The target is the hydrogenase transcriptional regulatory protein hupR1 from Planctomycetia, or possibly one domain of it.

Target sequence: MTSRILFVDDEGIVLKSLNRALSTTYDITTAYSAEEALGLLADQKFAVIVTDMRMPGGDGMWLIRKASEICSHCQFIVLTGNCDDATRENAMATGKVFAFLNKPCPIELLEEQIEKAIAARMEAYQV

Starting nanobody, numbered sequentially along the chain: QVQLQESGGGLVQAGGSLRLSCAASGNTRRTRPAGWYRQAPGKEREFVAAILGPGGTSYADSVKGRFTISRDNAKNTVYLQMNSLKPEDTAVYYCASATFDYWGQGTQVTVSS

Here is the predicted structure of the unmutated complex.
């Protein structure tokens, strides 16, 4: 099964590493900013969005809030470096974050969470 | 473009079995069938089963232990083996991609008592 995944991170080396590790399993699209990601979400559907929290301009929290206005079924995985407990709690309180993961993250764990998020999205889909 | 085509529906007696197929054609690298949904008359379309990337599966509680989803990657085909069928399984069965961009046209399953 090839699912469409959006990776959002302002660090190109992170995006290149994730694409290299996962592109044989998923159809990967990358964005370097929250604003770029939101533009893609307006035009395309993704099974899961994996985003960093700390980015210049709009951060991951801004992206989650804005994307939720245009995509009721959007599911997020946060993949970020050190961040405080308040930031984590605020992200989880949106109800849109399936998992909150720290960098570095073993690729097997990230893949497992992506698969669980896809299953949750498919189980929750109403036509 | 991707097209999904269901087959294998029909009339069967309660306790019987059917196997549904969903074949994908077109640019299947980007989109493959990932799950089955069903819609009974007068009801909303509901989730039945999904097949996940690394071989994981998920089932609605109402079909667990009776239905099995599987995949043949060489044929770009997803299957739903339906055993111990009940009249409440009567519905149009649809296959869909994980992004919900592509749906099959549906295949009728009718289970008589």
């Amino acid at each position: 099964m090839t699912s469409r995944i959006l990776f959002v991170d302002d660090e190109g080396i992170v995006l290149k590493s994730l694409n290299r590790a996962l592109s044989t399993t998923y159809d990967i699209t990358t964005a370097y900013s929250a604003e770029e990601a939101l533009g893609l979400l307006a035009d395309q559907k993704f099974a899961v969005i994996v985003t960093d929290m700390r980015m210049p301009g709009g951060d991951g929290m801004w992206l989650i809030r804005k994307a939720s206005e245009i995509c009721s079924h959007c599911q997020f995985i946060v993949l970020t470096g050190n961040c405080d407990d308040a930031t984590r709690e605020n992200a989880m309180a949106t109800g849109k974050v399936f998992a909150f993961l720290n960098k570095p993250c073993p690729i097997e764990l990230l893949e497992e969470q992506i698969e669980k998020a896809i299953a949750a999205r498919m189980e929750a889909y109403q036509v | 473009q991707v097209q999904l085509q269901e087959s294998g529906g029909g009339l069967v007696q309660a306790g019987g079995s059917l196997r549904l197929s969903c074949a994908a054609s077109g640019n299947t690298r980007r989109t493959r069938p990932a799950g089955w949904y069903r819609q009974a008359p007068g009801k909303e379309r509901e989730f039945v089963a999904a097949i996940l990337g690394p071989g994981g599966t998920s089932y609605a509680d109402s079909v667990k232990g009776r239905f099995t989803i599987s995949r043949d990657n060489a044929k770009n085909t997803v299957y739903l083996q339906m055993n111990s069928l009940k009249p409440e399984d009567t519905a149009v069965y649809y296959c869909a991609s994980a992004t919900f961009d592509y749906w099959g046209q549906g295949t009728q399953v009718t289970v008589s008592s």

All structures and binding effects described here are computed, and none has been measured.

## R30Q, I51A and F100Y

In the starting binder, R30 of CDR1 forms a salt bridge with target D27, I51 of CDR2 makes no stable contact, and F100 of CDR3 rests against target R121, M122 and Y125. With all three mutated, predicted binding is reduced. The variant cannot be placed reliably on the target. Losing a charge pair or adding a hydroxyl at a largely nonpolar contact could each be responsible.

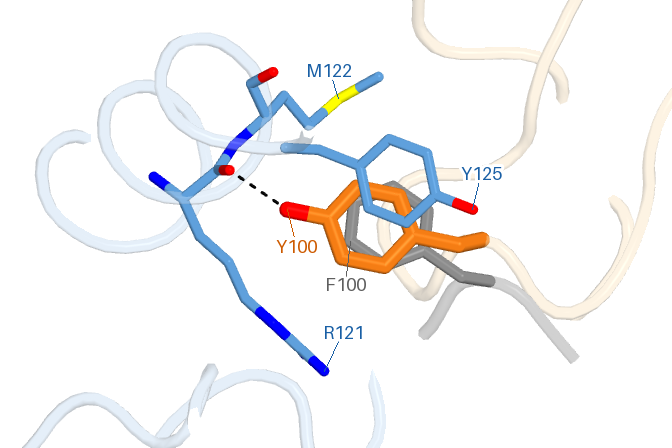
F100Y beside target R121, M122 and Y125, with the old side chain gray, the new one orange and target residues blue. Only one of the repeated predictions is pictured each time, with dashes for its possible hydrogen bonds; the description keeps to bonds found in a majority of the models.

## I51L, G53F and F100I

Alongside mutations at I51 and F100, this variant replaces CDR2's G53, whose backbone hydrogen-bonds to target E115. The modelled interface deteriorates, and no dependable pose emerges. A phenyl ring may crowd the CDR2 turn, and isoleucine lacks the flat face of F100, but these effects cannot be separated.

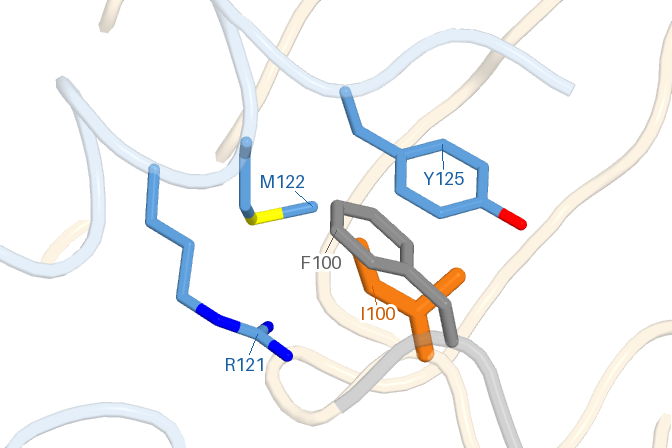
F100I with target R121, M122 and Y125.

## G35P and T99R

Binder G35, at the end of CDR1, only grazes target M122, while T99 in CDR3 lies against target R4. The variant comes out behind in the prediction, with its placement unresolved. Proline may distort the strand, and arginine would bring positive charge toward target R4 and K45.

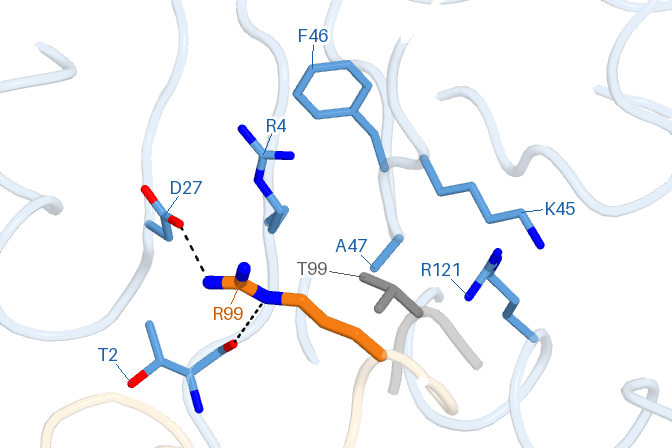
T99R among target residues including R4, K45 and F46.

## L52R and T99Q

Here T99 becomes glutamine, and CDR2's L52, which contacts target A119, becomes arginine. The pair is predicted to weaken binding. There is no trustworthy pose to inspect, though a charged side chain plausibly suits the small, nonpolar A119 poorly.

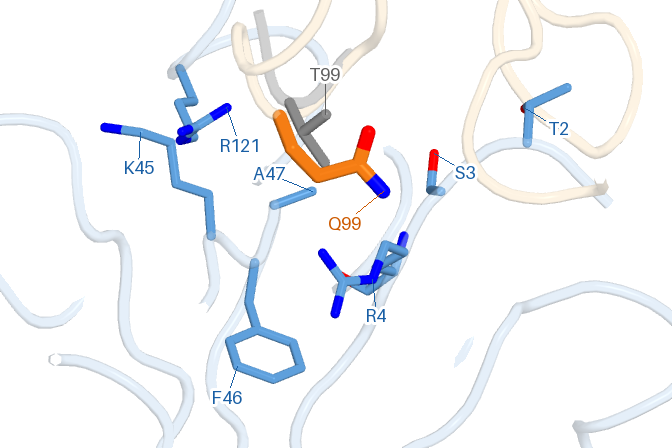
T99Q near target R4, K45, F46 and A47.

## L52P and S58Y

Both mutations fall in CDR2, where L52 meets target A119 and S58 hydrogen-bonds to target E123. The modelled interface improves, and this variant becomes the incumbent, the best design so far.

P52 sits against target E115 and I118, and Y58 against K116 and A119. The backbone hydrogen bond to E115 passes from binder G53 to G55, binder P54 reaches target T25, and binder T99 exchanges target R4 for F46. Proline keeps position 52 nonpolar and may reseat the loop, although the gain belongs to the pair.

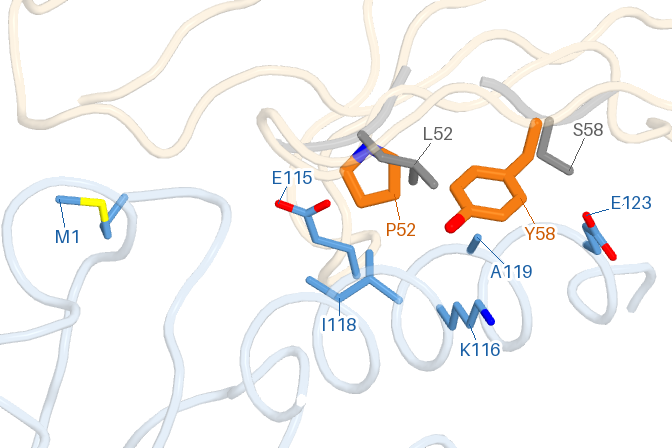
L52P and S58Y with target E115, K116, I118, A119 and E123.

## T28V and G53S

In the incumbent, T28 of CDR1 brushes target M1, and G53 brushes target E115. The two mutations reduce predicted binding. V28 finds no lasting partner, S53 only skims target Y26 and E115, and binder P54 loses target T25. Serine may fit awkwardly between the prolines at 52 and 54.

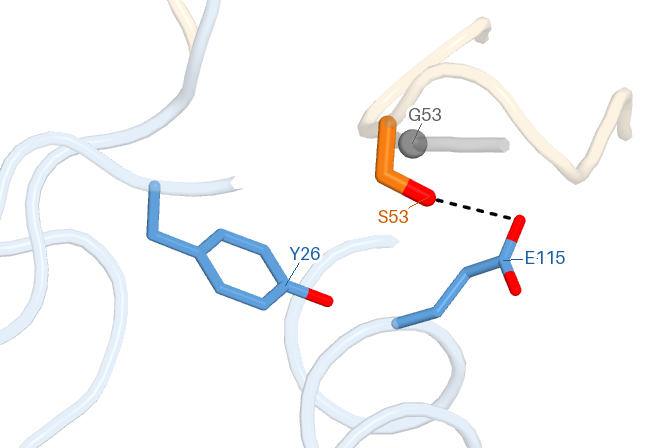
G53S next to target Y26 and E115.

## G56Y and F100Y

Tyrosines replace G56 in CDR2, which is marginally in contact with target E115, and F100, still against target R121, M122 and Y125. This variant falls far behind in the prediction and has no well-defined pose. Two unfavorable variants now share F100Y, which casts suspicion on the hydroxyl, but filling a glycine position could also be disruptive.

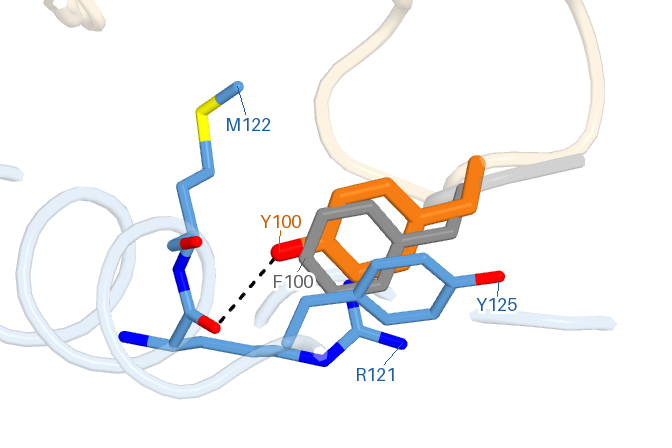
F100Y shown with target R121, M122 and Y125.

## A34N, P54D and T99H

Binder A34 in CDR1 touches target M122, P54 touches T25, and T99 touches K45 and F46. Mutating them together is predicted to weaken binding greatly, and the binding mode becomes uncertain. Asparagine places a polar group by methionine, and aspartate may be repelled by target E111 and E115. All three larger replacements for T99 accompany losses, suggesting limited room, though none is tested alone.

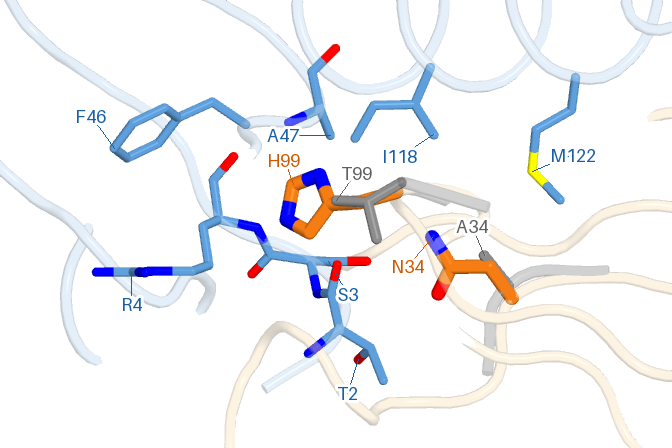
T99H and A34N, laid onto the earlier design's pose, near target R4, F46, A47, I118 and M122.

## D101E and Y102F

In CDR3, D101 forms a salt bridge with target K45, whereas Y102 has no persistent contact. Predicted binding is essentially unchanged, so the incumbent stands. E101 still touches K45 without the salt bridge, and F102 remains disengaged. Binder P52 gains a backbone hydrogen bond to target S3 and binder F100 reaches target H73, perhaps offsetting the loss.

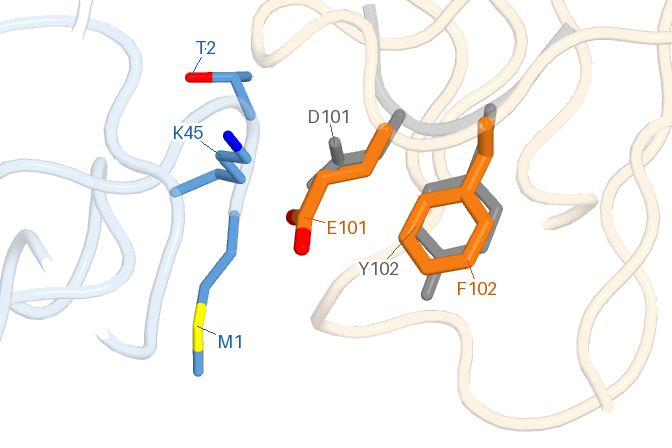
D101E and Y102F with target M1, T2 and K45.

## R30Q, G35S, S97D and D101R

R30 by now lacks a stable partner, as does S97 in CDR3. G35 grazes target M122, and D101 pairs with target K45. With these mutations the modelled interface deteriorates sharply, leaving no credible pose. Reversing the charge opposite K45 is a plausible cause, though the other changes may contribute.

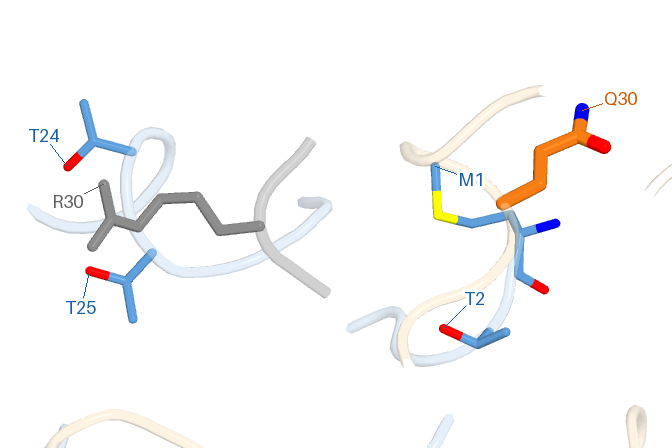
R30Q, laid onto the earlier design's pose, near target M1, T2, T24 and T25.

## P52L and F100L

Leucine replaces both P52, which lies on target E115 and I118, and F100, which spans target R121, M122 and Y125. The prediction is about level, and neither mutation is retained.

L52 extends its reach to target A119 and M122, while L100 keeps only Y125. Binder Y58 gains a hydrogen bond to target E115 as G55 loses one, and binder A34 and P54 lose their contacts. Broader packing at 52 may compensate for narrower packing at 100.

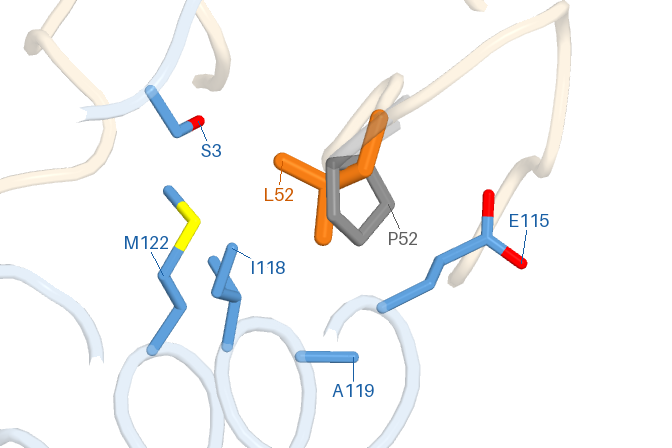
P52L against target E115, I118, A119 and M122.

## R32F, P52L, P54L and D101E

R32 in CDR1 has only a glancing contact with target T2. Binder P52 rests on target E115 and I118, P54 on T25, and D101 pairs with K45. Predicted binding is improved, and all four mutations enter the incumbent.

F32 meets target M1, and neighboring binder P33 settles on target T2 and S3. L52 adds target A119, while L54 covers T25, E111 and E115 and takes over the backbone hydrogen bond to E115. E101 forms a salt bridge with target R4. The leucines probably cover the helix more fully, including the nonpolar stems of its glutamates. Since P52L and D101E appear earlier in neutral variants, positions 32 and 54 are plausible sources of the gain.

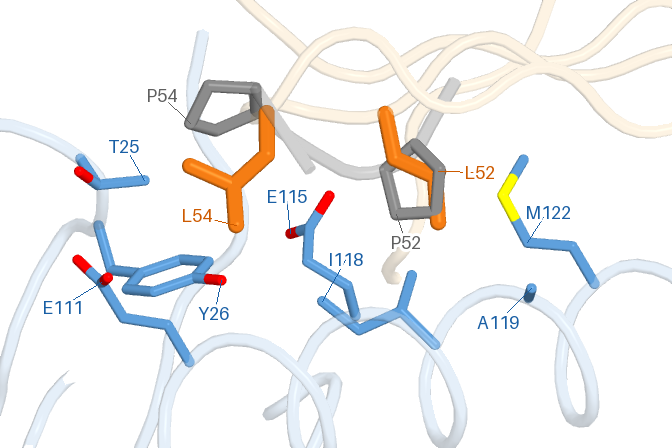
P52L and P54L with target T25, E111, E115, I118 and A119.

## R30P and T31N

Both CDR1 residues are peripheral: R30 lightly touches target M1, T2, S23 and T24, and T31 skims M1. The modelled interface is about as good as before, and the incumbent is kept. Neither new residue holds a contact, suggesting that these side chains contribute little here.

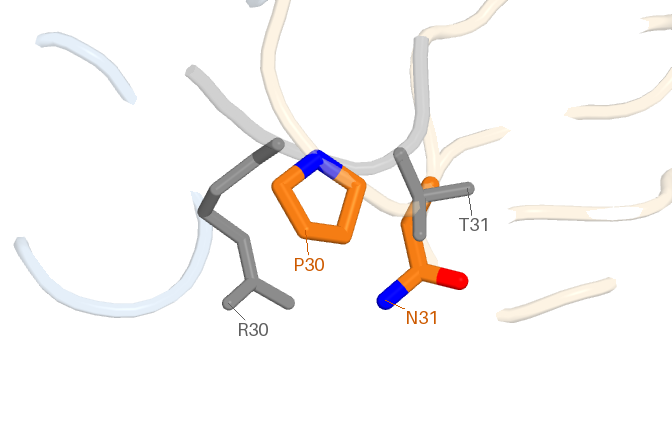
R30P and T31N, with the old binder laid onto the new pose and no target residue close enough to be drawn.

## Y58S and S97N

Y58, which lies on target A119, reverts to serine, and S97, now against target M1, becomes asparagine. This variant comes out ahead in the prediction and replaces the incumbent. S58 recovers its hydrogen bond to target E123, while N97 only brushes M1 and M122. That bond may be worth more than the ring's packing in the remodelled loop, although Y58S is not isolated.

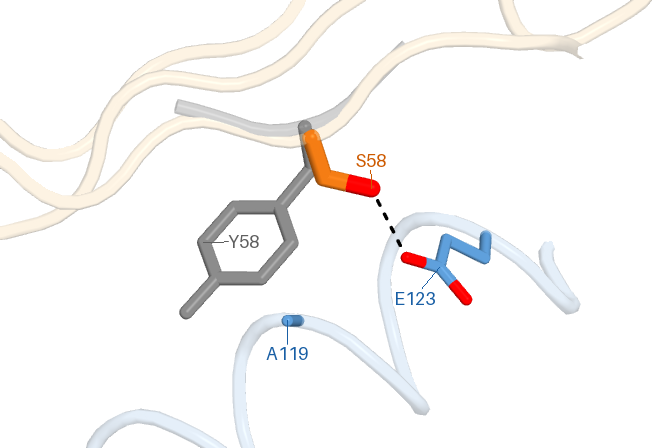
Y58S with target A119 and E123.

## F32M, L54W and F100R

Binder F32 contacts target M1, L54 spans T25, E111 and E115, and F100 spans R121, M122 and Y125. Replacing all three greatly reduces predicted binding, and the variant finds no convincing placement. Tryptophan may be too large for position 54, and arginine at 100 would face the like charge of target R121.

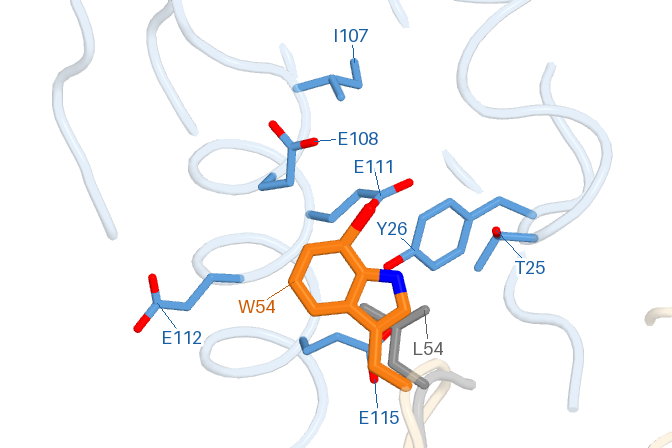
L54W among target residues including T25, Y26, E111 and E115.

## T28V, G53S and A98P

T28 now has no stable contact. The backbone of G53 hydrogen-bonds to target E115, and that of A98 in CDR3 to target R121. The combination is predicted to strengthen binding and becomes the incumbent.

P98 keeps the R121 bond and adds packing against target I118 and M122. S53 preserves the E115 bond, V28 grazes target M1, and framework R45 of the binder reaches target Y125. Proline plausibly fills a nonpolar space while stiffening CDR3. T28V and G53S were unfavorable together earlier, which points toward A98P, but the prolines flanking position 53 have also since become leucines.

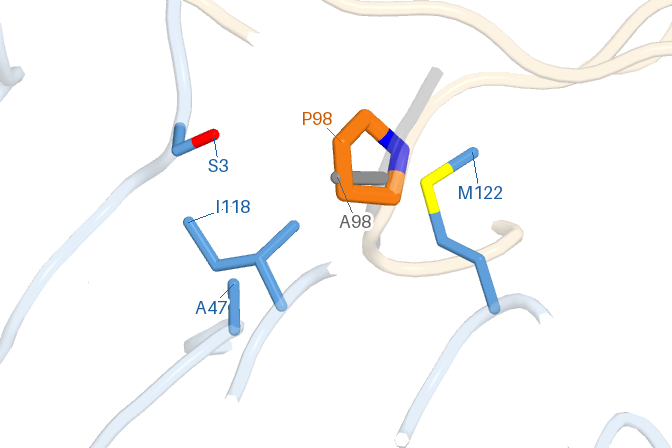
A98P with target S3, A47, I118 and M122.

## What the target asks of a binder

The best design overall carries T28V, R32F, G53S, P54L, S97N, A98P and D101E. It comes out far ahead of the start in the prediction, with a confidently modelled interface.

Final sequence: QVQLQESGGGLVQAGGSLRLSCAASGNVRRTFPAGWYRQAPGKEREFVAAILSLGGTSYADSVKGRFTISRDNAKNTVYLQMNSLKPEDTAVYYCANPTFEYWGQGTQVTVSS

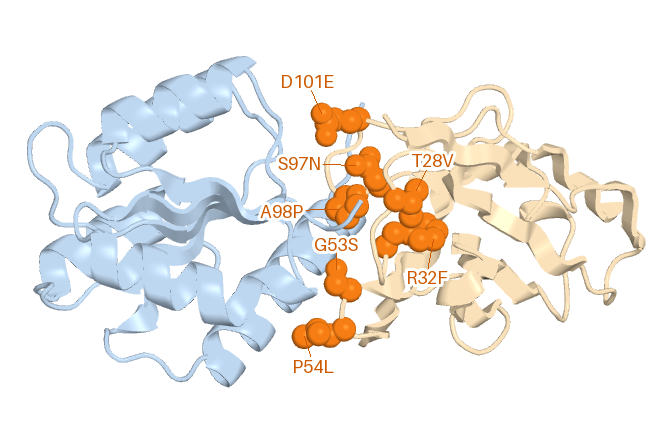
The final complex, with the target pale blue, the binder pale orange and side chains that differ from the start as orange spheres.

The predictions favor nonpolar coverage of the target helix from E111 to E123. Binder L52 and L54 cover its earlier turns, P98 meets I118 and M122, and F47 and A50 also lie on M122. Binder F100 spans target H73, R121 and Y125, with Y37, R45 and W103 also against Y125. Phenylalanine gives broader contact at 100 than leucine, the only replacement found in a neutral variant.

Polar contacts surround this core: backbone hydrogen bonds from binder 53 and 54 to target E115 and from 98 to R121, and side-chain bonds from binder S58 to target E123 and Y37 to the M122 backbone. The favored design also keeps a compact T99 against target K45, F46 and A47, an acid at 101 near K45, and R29 paired with target D27, while binder V2, N27, P33 and N97 hold the target's N-terminus.

The predictions discourage positive charge at binder 52 and 99 to 101, aromatic bulk at 53, 54 or 56, aspartate at 54, and larger residues at 99. These cautions come from combined mutations, so each remains an inference.